The binder covered a run of β-strands on the lipopolysaccharide export system protein LptA from Burkholderiales, together with a helix near the protein's amino terminus. The binder itself was a 75-residue miniprotein. Every structure and binding outcome described here was predicted by computation, and none was measured.

Target sequence: MTTQRSSSCAAWLLTAAMACMTLPTLAQTSQPSTQSNAAAPAGSSEQPAAEPDTLILSDTLDYDDIKKESIFTGNVIMTRGLMTLHADKLIMREDAEGFQHGTATVEQGKLVHIRQENPEEFEVIEAQGLRGEYNGKTEDLEMIGKAVITRYICGKPFDNIRGERVIYKQKTDTYQAFGGPNSAAAGGRVRSLAKPRASADKAAAECKQKSQ

Starting binder sequence: GKATKRIRFRDEDGEFEFNVELPSDDGNGYLALPDEQFQQLRELFRRFKEEFKDEPPDEEAKEAFERLVERLLNQ

Backbone model:
């Protein structure tokens, strides 16, 4: 009655389920700092304990354990929190420091589409281009080829940036844009429309008051 | 309905290809890959490869592995 190797595979799944129940947390007392008068929130808002799960739909998955690289191909839809991505191919890679990087591409005649909702700011960011690049270390989002990024506040457009490359820098809430032969703007140029910040802040405040 | 999805794993010893059947309400099956489940999938592949490093899996073993992957992806 020697057990087969397939039985060993089944035992792995059952064992993983049992490991889930071993963690009552914690007794983590906050370390007393010698600077107890510092009322500043000591890096607490930057704690990434609540990273959203990533869900990826595709027709195929190719995983390379040497490169730590996953390639999703065919009708790709990714959701992560309130971000949604549509592409024909998505490459996810973990770098040596553990940051995730992503590259999204499409077949000829199509565009990569990315939508990020920020409902606490009454904001939606929509981006499109022939290719999308995400750098998990800098948190920059770059759209390349026929690139357009639009910021909406309460459903109205406030920023619209067109170029061959348009970069949204999430950590600083700023844009960079570059022209070139595959620009979404005429003549290979950059076209930028941005309403004044005071106007955007007023629209968001009015939207917040109305929704209460 | 069902959708057939191809999954391929590659490491220093070679590559394996599996075809799994996933439920598809809109004609689109999907892979649910939260980080924990992706780690479980990688570990499942590692153990399968280690078990069969000296001789290749027969068809029955491949089908059993495919059903395990299907359960993992369907939760």
């Amino acid at each position: 009655m020697t057990t087969q190797r397939s039985s060993s595979c089944a035992a792995w799944l059952l064992t993983a389920a049992m490991a889930c129940m071993t963690l009552p947390t914690l007794a983590q007392t906050s370390q007393p700092s010698t600077q107890s008068n510092a009322a500043a929130p000591a890096g607490s808002s930057e704690q990434p304990a609540a990273e959203p799960d990533t869900l990826i739909l595709s027709d195929t998955l190719d995983y390379d354990d040497i490169k730590k690289e996953s390639i999703f191909t065919g009708n790709v839809i990714m959701t992560r929190g309130l971000m949604t991505l549509h592409a024909d191919k998505l490459i996810m890679r973990e770098d040596a420091e553990g940051f995730q990087h992503g590259t999204a591409t499409v077949e000829q005649g199509k565009l990569v589409h990315i939508r990020q909702e920020n409902p606490e700011e009454f904001e939606v960011i929509e981006a499109q281009g022939l290719r999308g690049e995400y750098n998990g270390k800098t948190e920059d989002l770059e759209m390349i080829g026929k690139a357009v990024i639009t910021r909406y506040i309460c459903g109205k457009p406030f920023d619209n940036i067109r170029g061959e490359r348009v970069i949204y820098k999430q950590k600083t809430d700023t844009y960079q844009a570059f022209g070139g032969p595959n620009s979404a703007a005429a003549g290979g140029r950059v076209r930028s429309l941005a309403k004044p910040r005071a106007s955007a802040d007023k629209a968001a405040a009015e939207c917040k008051q109305k929704s209460q | 309905g069902k959708a057939t999805k191809r999954i391929r794993f590659r490491d220093e010893d070679g590559e394996f290809e599996f075809n799994v059947e996933l439920p598809s309400d809109d004609g689109n099956g999907y892979l649910a890959l939260p980080d924990e489940q992706f780690q479980q999938l990688r570990e499942l592949f590692r153990r399968f490869k280690e078990e069969f490093k000296d001789e290749p899996p027969d068809e029955e073993a491949k089908e059993a592995f495919e059903r395990l992957v299907e359960r993992l992806l369907n939760q």

In the starting model, the binder's first strand paired with target residues Asp59 to Asp65, its third strand lay along target Ile56, and its helices met target Tyr63 and the amino-terminal helix. Each mutant was made from the best design so far, termed the working design. All edited residues were the binder's.

The first mutant changed Arg6 to Phe and Leu31 to Gln. Arg6 had formed backbone hydrogen bonds with target Asp59 and Leu61, while Leu31 had paired with target Ile56 and packed against Leu61. Per the model, these edits probably lowered affinity, and they were discarded. No reliable complex emerged. A polar amide may have suited Leu61 poorly, although the loss of a positive charge beside an acidic strand could also have mattered.

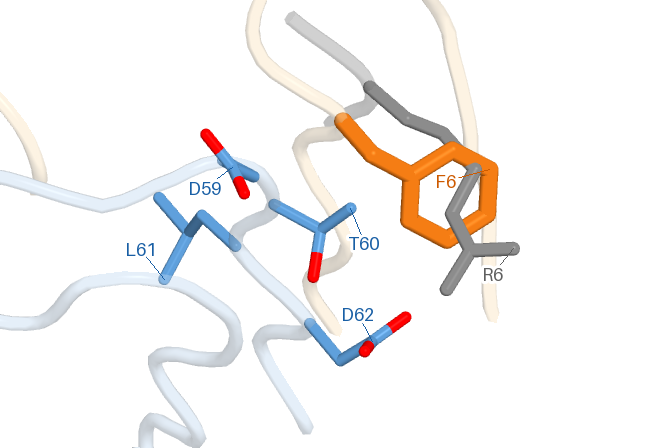
Arg6 to Phe, overlaid on the earlier pose near target Asp59 to Asp62, with the old side chain gray, the new one orange and target residues blue. The close-ups each come from a single predicted structure, whose polar contacts are dashed; the text counts only contacts that most of the models share.

The next mutant combined Arg10 to Val with Leu44 to Ile. Arg10 had paired with target Tyr63 and Asp65 and rested on Asp64, whereas Leu44 had no stable target contact. This mutant's predicted affinity probably sank below that of the working design, which was retained. Its placement was uncertain, but a short, uncharged valine plausibly complemented the aspartates less well than arginine.

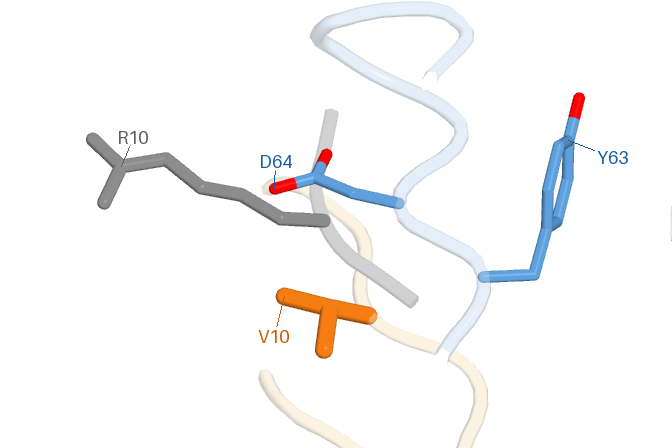
Arg10 to Val, with target Tyr63 and Asp64.

Tyr30 to Arg was then paired with Phe38 to Met. Tyr30 had lain against target Leu55 and Leu57, and Phe38 against target Tyr63. Once these edits were made, the predicted interaction was strengthened, and the mutant became the working design. In a shifted pose, Arg30 packed against target Leu57, Asn75 and Ile77 and hydrogen-bonded to the Asn75 backbone, while Met38 reached both Leu61 and Tyr63. Either the new polar anchor or the flexible hydrophobic side chain could have been responsible.

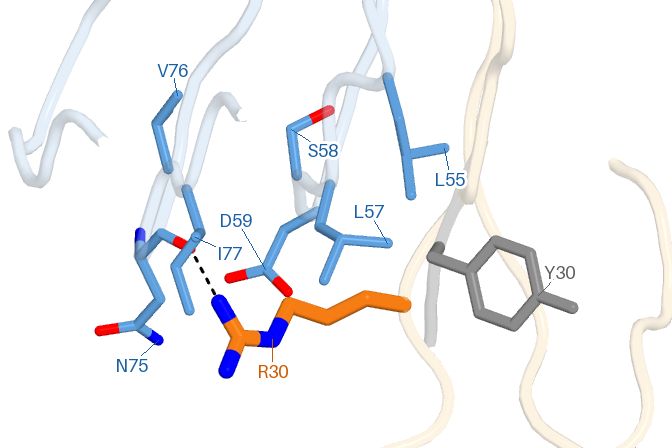
Tyr30 to Arg, with target Leu55, Leu57, Asn75 and Ile77.

Another mutant changed only Gln40 to Met, at a helical position that had grazed target Cys20. There was reason to expect binding that was neither stronger nor weaker, and the edit was not kept. Met40 found no lasting partner, so the added hydrophobic surface apparently had little to bury itself against.

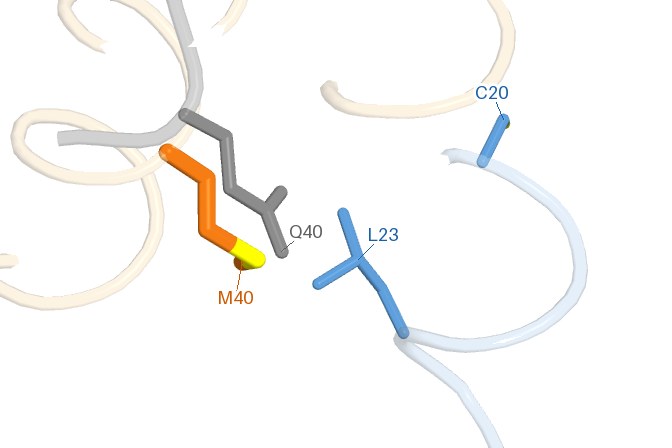
Gln40 to Met, with target Cys20 and Leu23.

The following mutant carried Ala32 to Val, Phe48 to Met, Glu55 to His and Ala61 to Leu. On the target, Ala32 had brushed Leu55 to Leu57, Phe48 had packed against Trp12, Glu55 had formed a salt bridge with Arg5, and Ala61 had skimmed Cys9. Per the model, the combination probably lowered affinity sharply, and it was dropped. With no dependable pose, crowding at the two alanine sites could not be distinguished from the loss of aromatic packing or charge pairing.

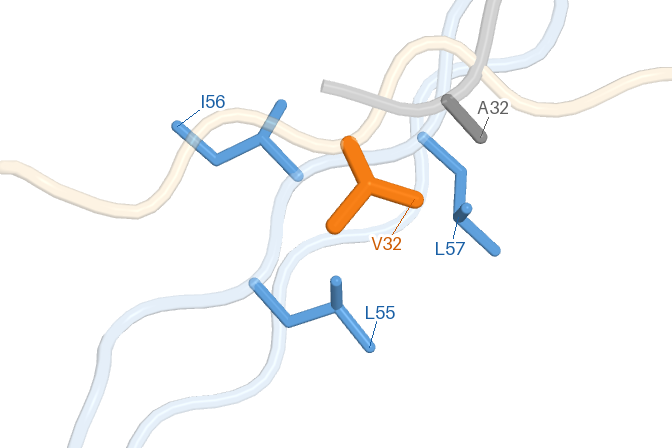
Ala32 to Val, with target Leu55, Ile56 and Leu57.

Arg8 to Gln was tested with Leu41 to Met. Arg8 had paired with target Leu61 and Tyr63 and formed a salt bridge with Asp62, while Leu41 had only just reached target Leu61. The mutant's modelled affinity probably fell below that of the working design, so neither edit was adopted. The complex could not be placed with confidence. Glutamine cannot form a salt bridge, which offered one possible explanation.

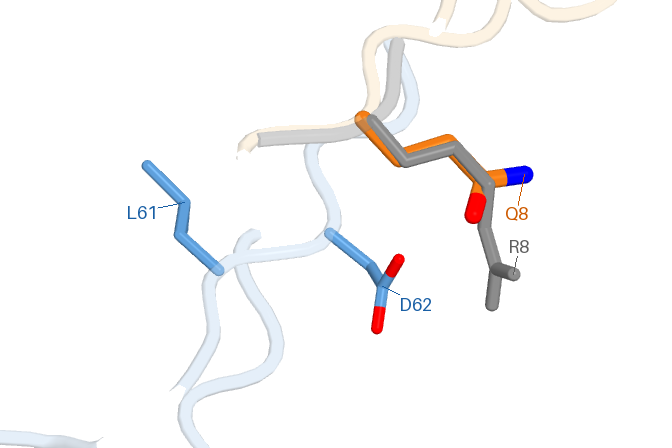
Arg8 to Gln, with target Leu61 and Asp62.

Leu33 to Trp and Asp35 to Asn came next. Leu33 had paired with the backbone of target Ile56, and Asp35 had hydrogen-bonded to target Thr54 while lying near the like charge of Asp53. With these edits, the predicted interaction was undermined, and the working design stood. No convincing pose was found. The bulky indole may have disturbed strand pairing enough to outweigh any relief of charge repulsion.

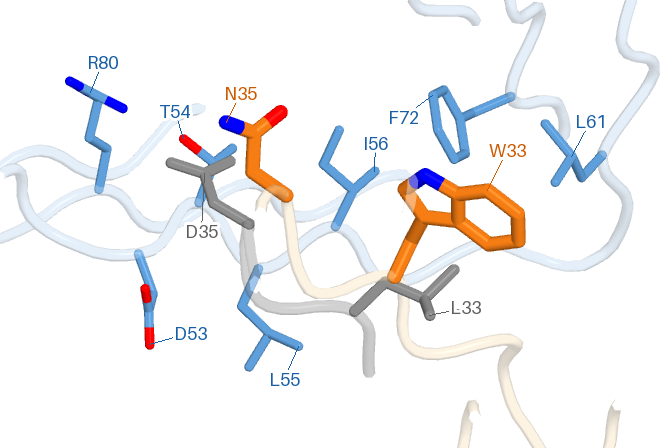
Leu33 to Trp and Asp35 to Asn, with target residues including Asp53, Thr54, Ile56 and Phe72.

Pro34 to Thr altered a third-strand residue that had packed against target Leu55. There was reason to expect much stronger binding, and this mutant became the working design. Thr34 itself made only glancing contact with target Thr54 and Leu55. Nearby, however, binder Arg30 gained a salt bridge with target Asp59 and a hydrogen bond to the Gly74 backbone, binder Ala32 settled against target Leu57, and binder Asp35 no longer lay close to target Asp53. Proline constrains the backbone and lacks an amide hydrogen, whereas threonine favors β-structure, so the edit probably let the whole strand seat better.

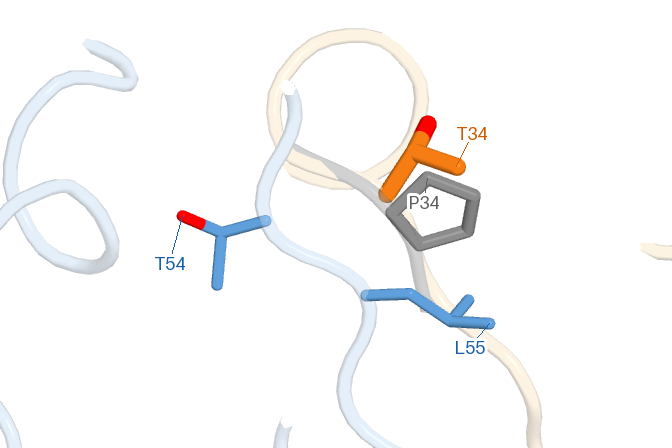
Pro34 to Thr, with the old binder overlaid on the new pose beside target Thr54 and Leu55.

The next mutant introduced Glu17 to Asp, Leu33 to Ile, Arg42 to Ile and Arg47 to Ala. Leu33 had paired with target Ile56 and Arg42 had packed against target Tyr63, while the other two had no persistent contact. Per the model, this set probably raised affinity, and all four edits were carried forward. Both isoleucines kept their predecessors' contacts, Ala47 met target Trp12, and binder Arg46 gained a salt bridge with target Asp65, although binder Arg8 lost its bridge to Asp62. A strand-favoring residue at 33 and nonpolar surfaces beside the target's aromatic rings may have helped, but no edit was isolated.

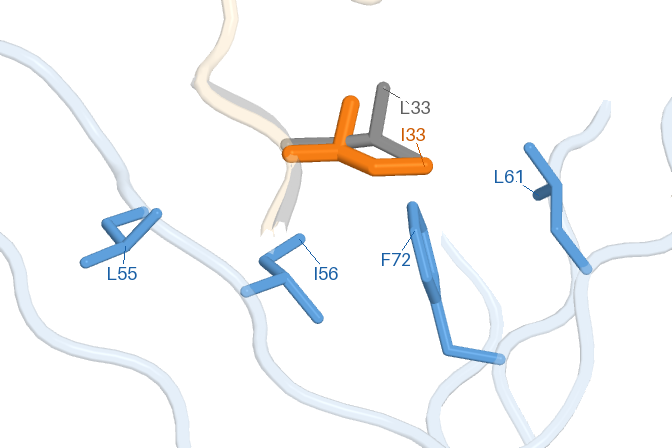
Leu33 to Ile, with the old binder overlaid on the new pose near target Leu55, Ile56, Leu61 and Phe72.

Arg30 to Gln, Asp35 to Glu, Phe48 to Leu and Glu51 to Asn were then combined. On the target, Arg30 had engaged Asp59, Gly74 and Asn75, Asp35 had bonded to Thr54, and Phe48 and Glu51 had both touched Trp12. Predicted affinity probably stayed level with the working design, which remained in place. The pose shifted, with Gln30 hydrogen-bonding to the same partners and Glu35 forming a salt bridge with target Arg80, while positions 48 and 51 lost contact. These gains and losses may have cancelled.

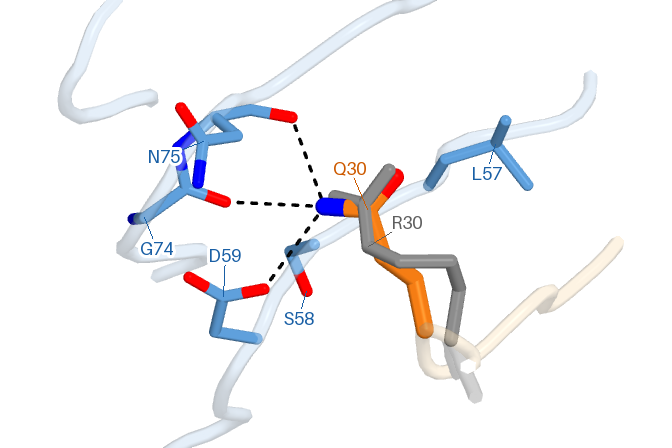
Arg30 to Gln, with the old binder overlaid on the new pose near target Asp59, Gly74 and Asn75.

Pro23 to Leu was made alongside Ile42 to Arg. Pro23 had no regular target contact, and Ile42 had rested on target Tyr63. After these edits the modelled interaction was weakened, and they were set aside. Arg42 still packed against Tyr63, and binder Arg46 even gained a hydrogen bond to that residue, so the contacts did not explain the decline.

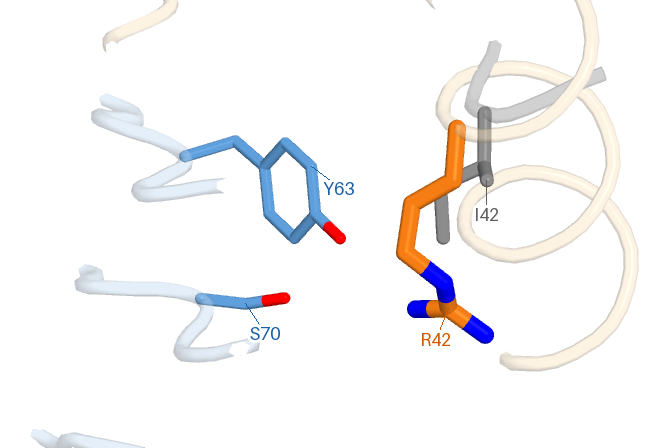
Ile42 to Arg, with target Tyr63 and Ser70.

A further mutant carried Arg30 to Leu, Leu31 to Phe, Ile33 to Leu and Ile42 to Arg. Arg30 had anchored the loop at target Asp59, Gly74 and Asn75, Leu31 had packed against target Thr60 and Leu61, and the isoleucines had met Ile56 and Tyr63, respectively. There was reason to expect far weaker binding, and the mutant was rejected. It yielded no trustworthy pose. Unlike glutamine, leucine at 30 could offer no side-chain hydrogen bonds, and phenylalanine may have crowded position 31.

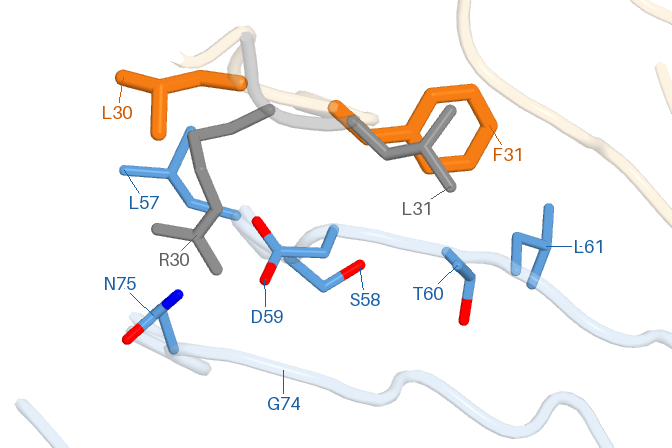
Arg30 to Leu and Leu31 to Phe, with target Leu57 to Leu61, Gly74 and Asn75.

Arg10 to Lys was coupled with Glu12 to Arg. Arg10 by then formed a salt bridge with target Asp64, and Glu12 lay against target Ile66. Per the model, these edits probably did not alter affinity, and they were not retained. Lys10 kept the backbone pairing and packing without the salt bridge, and Arg12 still touched Ile66. That particular bridge therefore seemed dispensable, at least when a long, basic side chain remained.

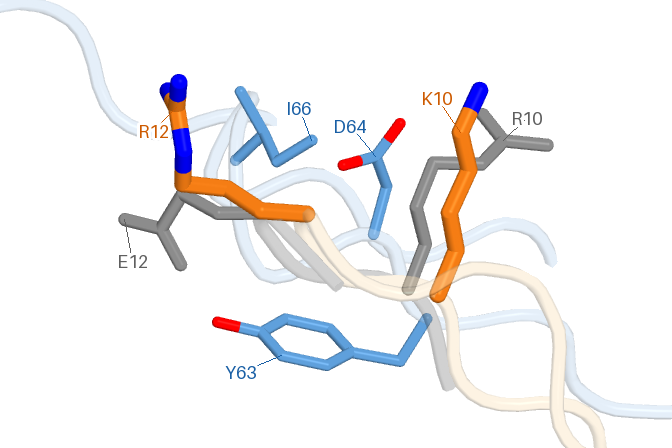
Arg10 to Lys and Glu12 to Arg, with target Tyr63, Asp64 and Ile66.

The next edits were Leu31 to Ala, Arg46 to His, Glu51 to Asp and Asp58 to Glu. On the target, Leu31 had paired with Ser58 and covered Thr60 and Leu61, Arg46 had formed a salt bridge with Asp65, and Glu51 had bonded to Trp12; binder Asp58 had no steady partner. Predicted affinity probably sank far below that of the working design, which was kept. The pose moved, leaving Ala31 barely in contact and Asp51 detached, while His46 hydrogen-bonded to Asp65. Binder Arg30 also lost part of its anchorage, suggesting that Leu31 had helped to position this region, though the other edits may have contributed.

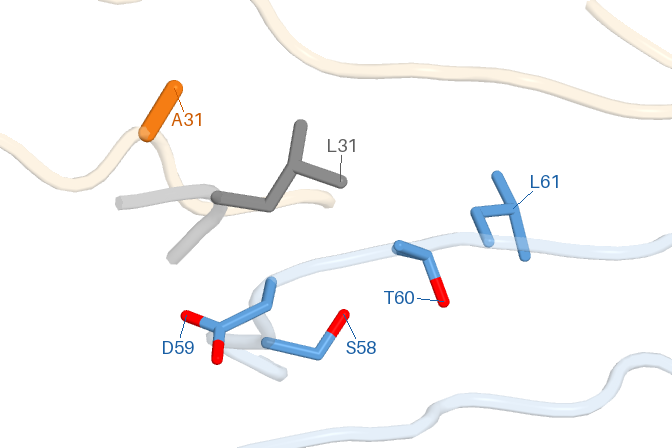
Leu31 to Ala, with target Ser58 to Leu61.

Leu41 to Ala accompanied Pro57 to Asn. Leu41 had lightly touched target Leu61, and binder Pro57 had sat in a loop without lasting target contact. Once both were replaced, the predicted interaction was weaker, and the edits were abandoned. Neither new residue engaged the target. The contacts explained little, and the cost may have lain in the binder's own packing or loop rigidity.

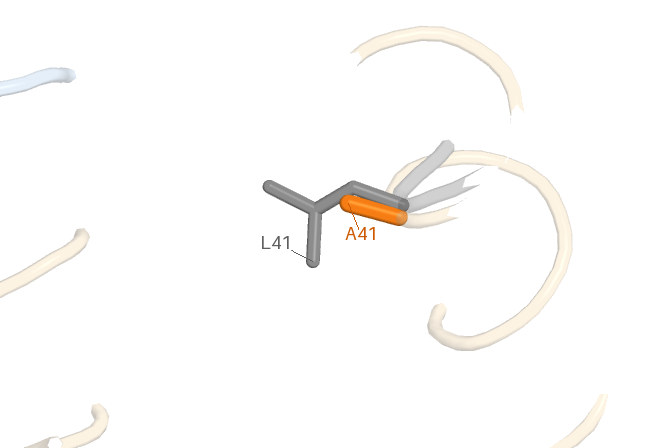
Leu41 to Ala, with the old binder overlaid on the new pose and no target residue near enough to be drawn.

Asp35 to Tyr was combined with Phe65 to Leu. Asp35 had hydrogen-bonded to target Thr54, and Phe65 had packed against target Leu13. There was reason to expect weaker binding, so the working design was unchanged. Tyr35 kept the backbone pairing and reached target Gln100 but lost the side-chain bond to Thr54, and Leu65 fell out of contact. Binder Arg30 also lost its bonds to target Asp59 and Gly74, so the edits may have unsettled the neighboring strand.

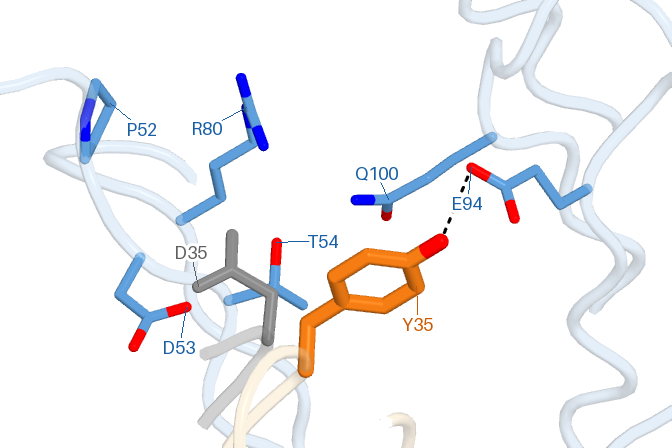
Asp35 to Tyr, with target residues including Asp53, Thr54, Arg80 and Gln100.

The best design overall carried Glu17 to Asp, Tyr30 to Arg, Leu33 to Ile, Pro34 to Thr, Phe38 to Met, Arg42 to Ile and Arg47 to Ala. Its interface was modelled with confidence, and its predicted binding was far better than that of the starting design.

Final binder sequence: GKATKRIRFRDEDGEFDFNVELPSDDGNGRLAITDEQMQQLIELFRAFKEEFKDEPPDEEAKEAFERLVERLLNQ

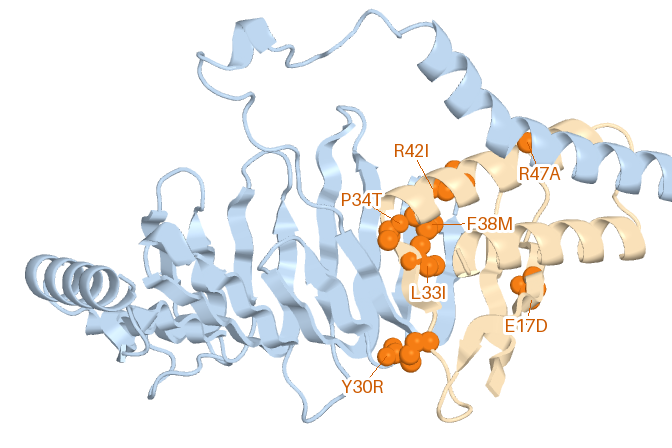
The final complex, with the target pale blue, the binder pale orange and side chains that differ from the start as orange spheres.

The predictions favored a binder that paired backbone to backbone with target Thr54 to Asp65, through binder positions 8, 10, 31, 33 and 35. The clearest single gain came from threonine in place of proline at 34. The remaining preferences were inferred from contacts and combined edits. The target's aspartates favored basic residues at binder positions 5, 6, 8, 10 and 46, and position 30 suited a long hydrogen-bond donor, arginine or possibly glutamine. Target Leu61 and Tyr63 were best covered by Leu31, Met38 and Ile42, while binder Phe48, Phe65 and Leu68 supplied nonpolar packing for the helix bearing Trp12 and Leu13. The models argued against added bulk at 32, 33 or 35, against shrinking Leu41 or replacing Leu31 with a polar, small or aromatic residue, and against removing positive charge from the first strand.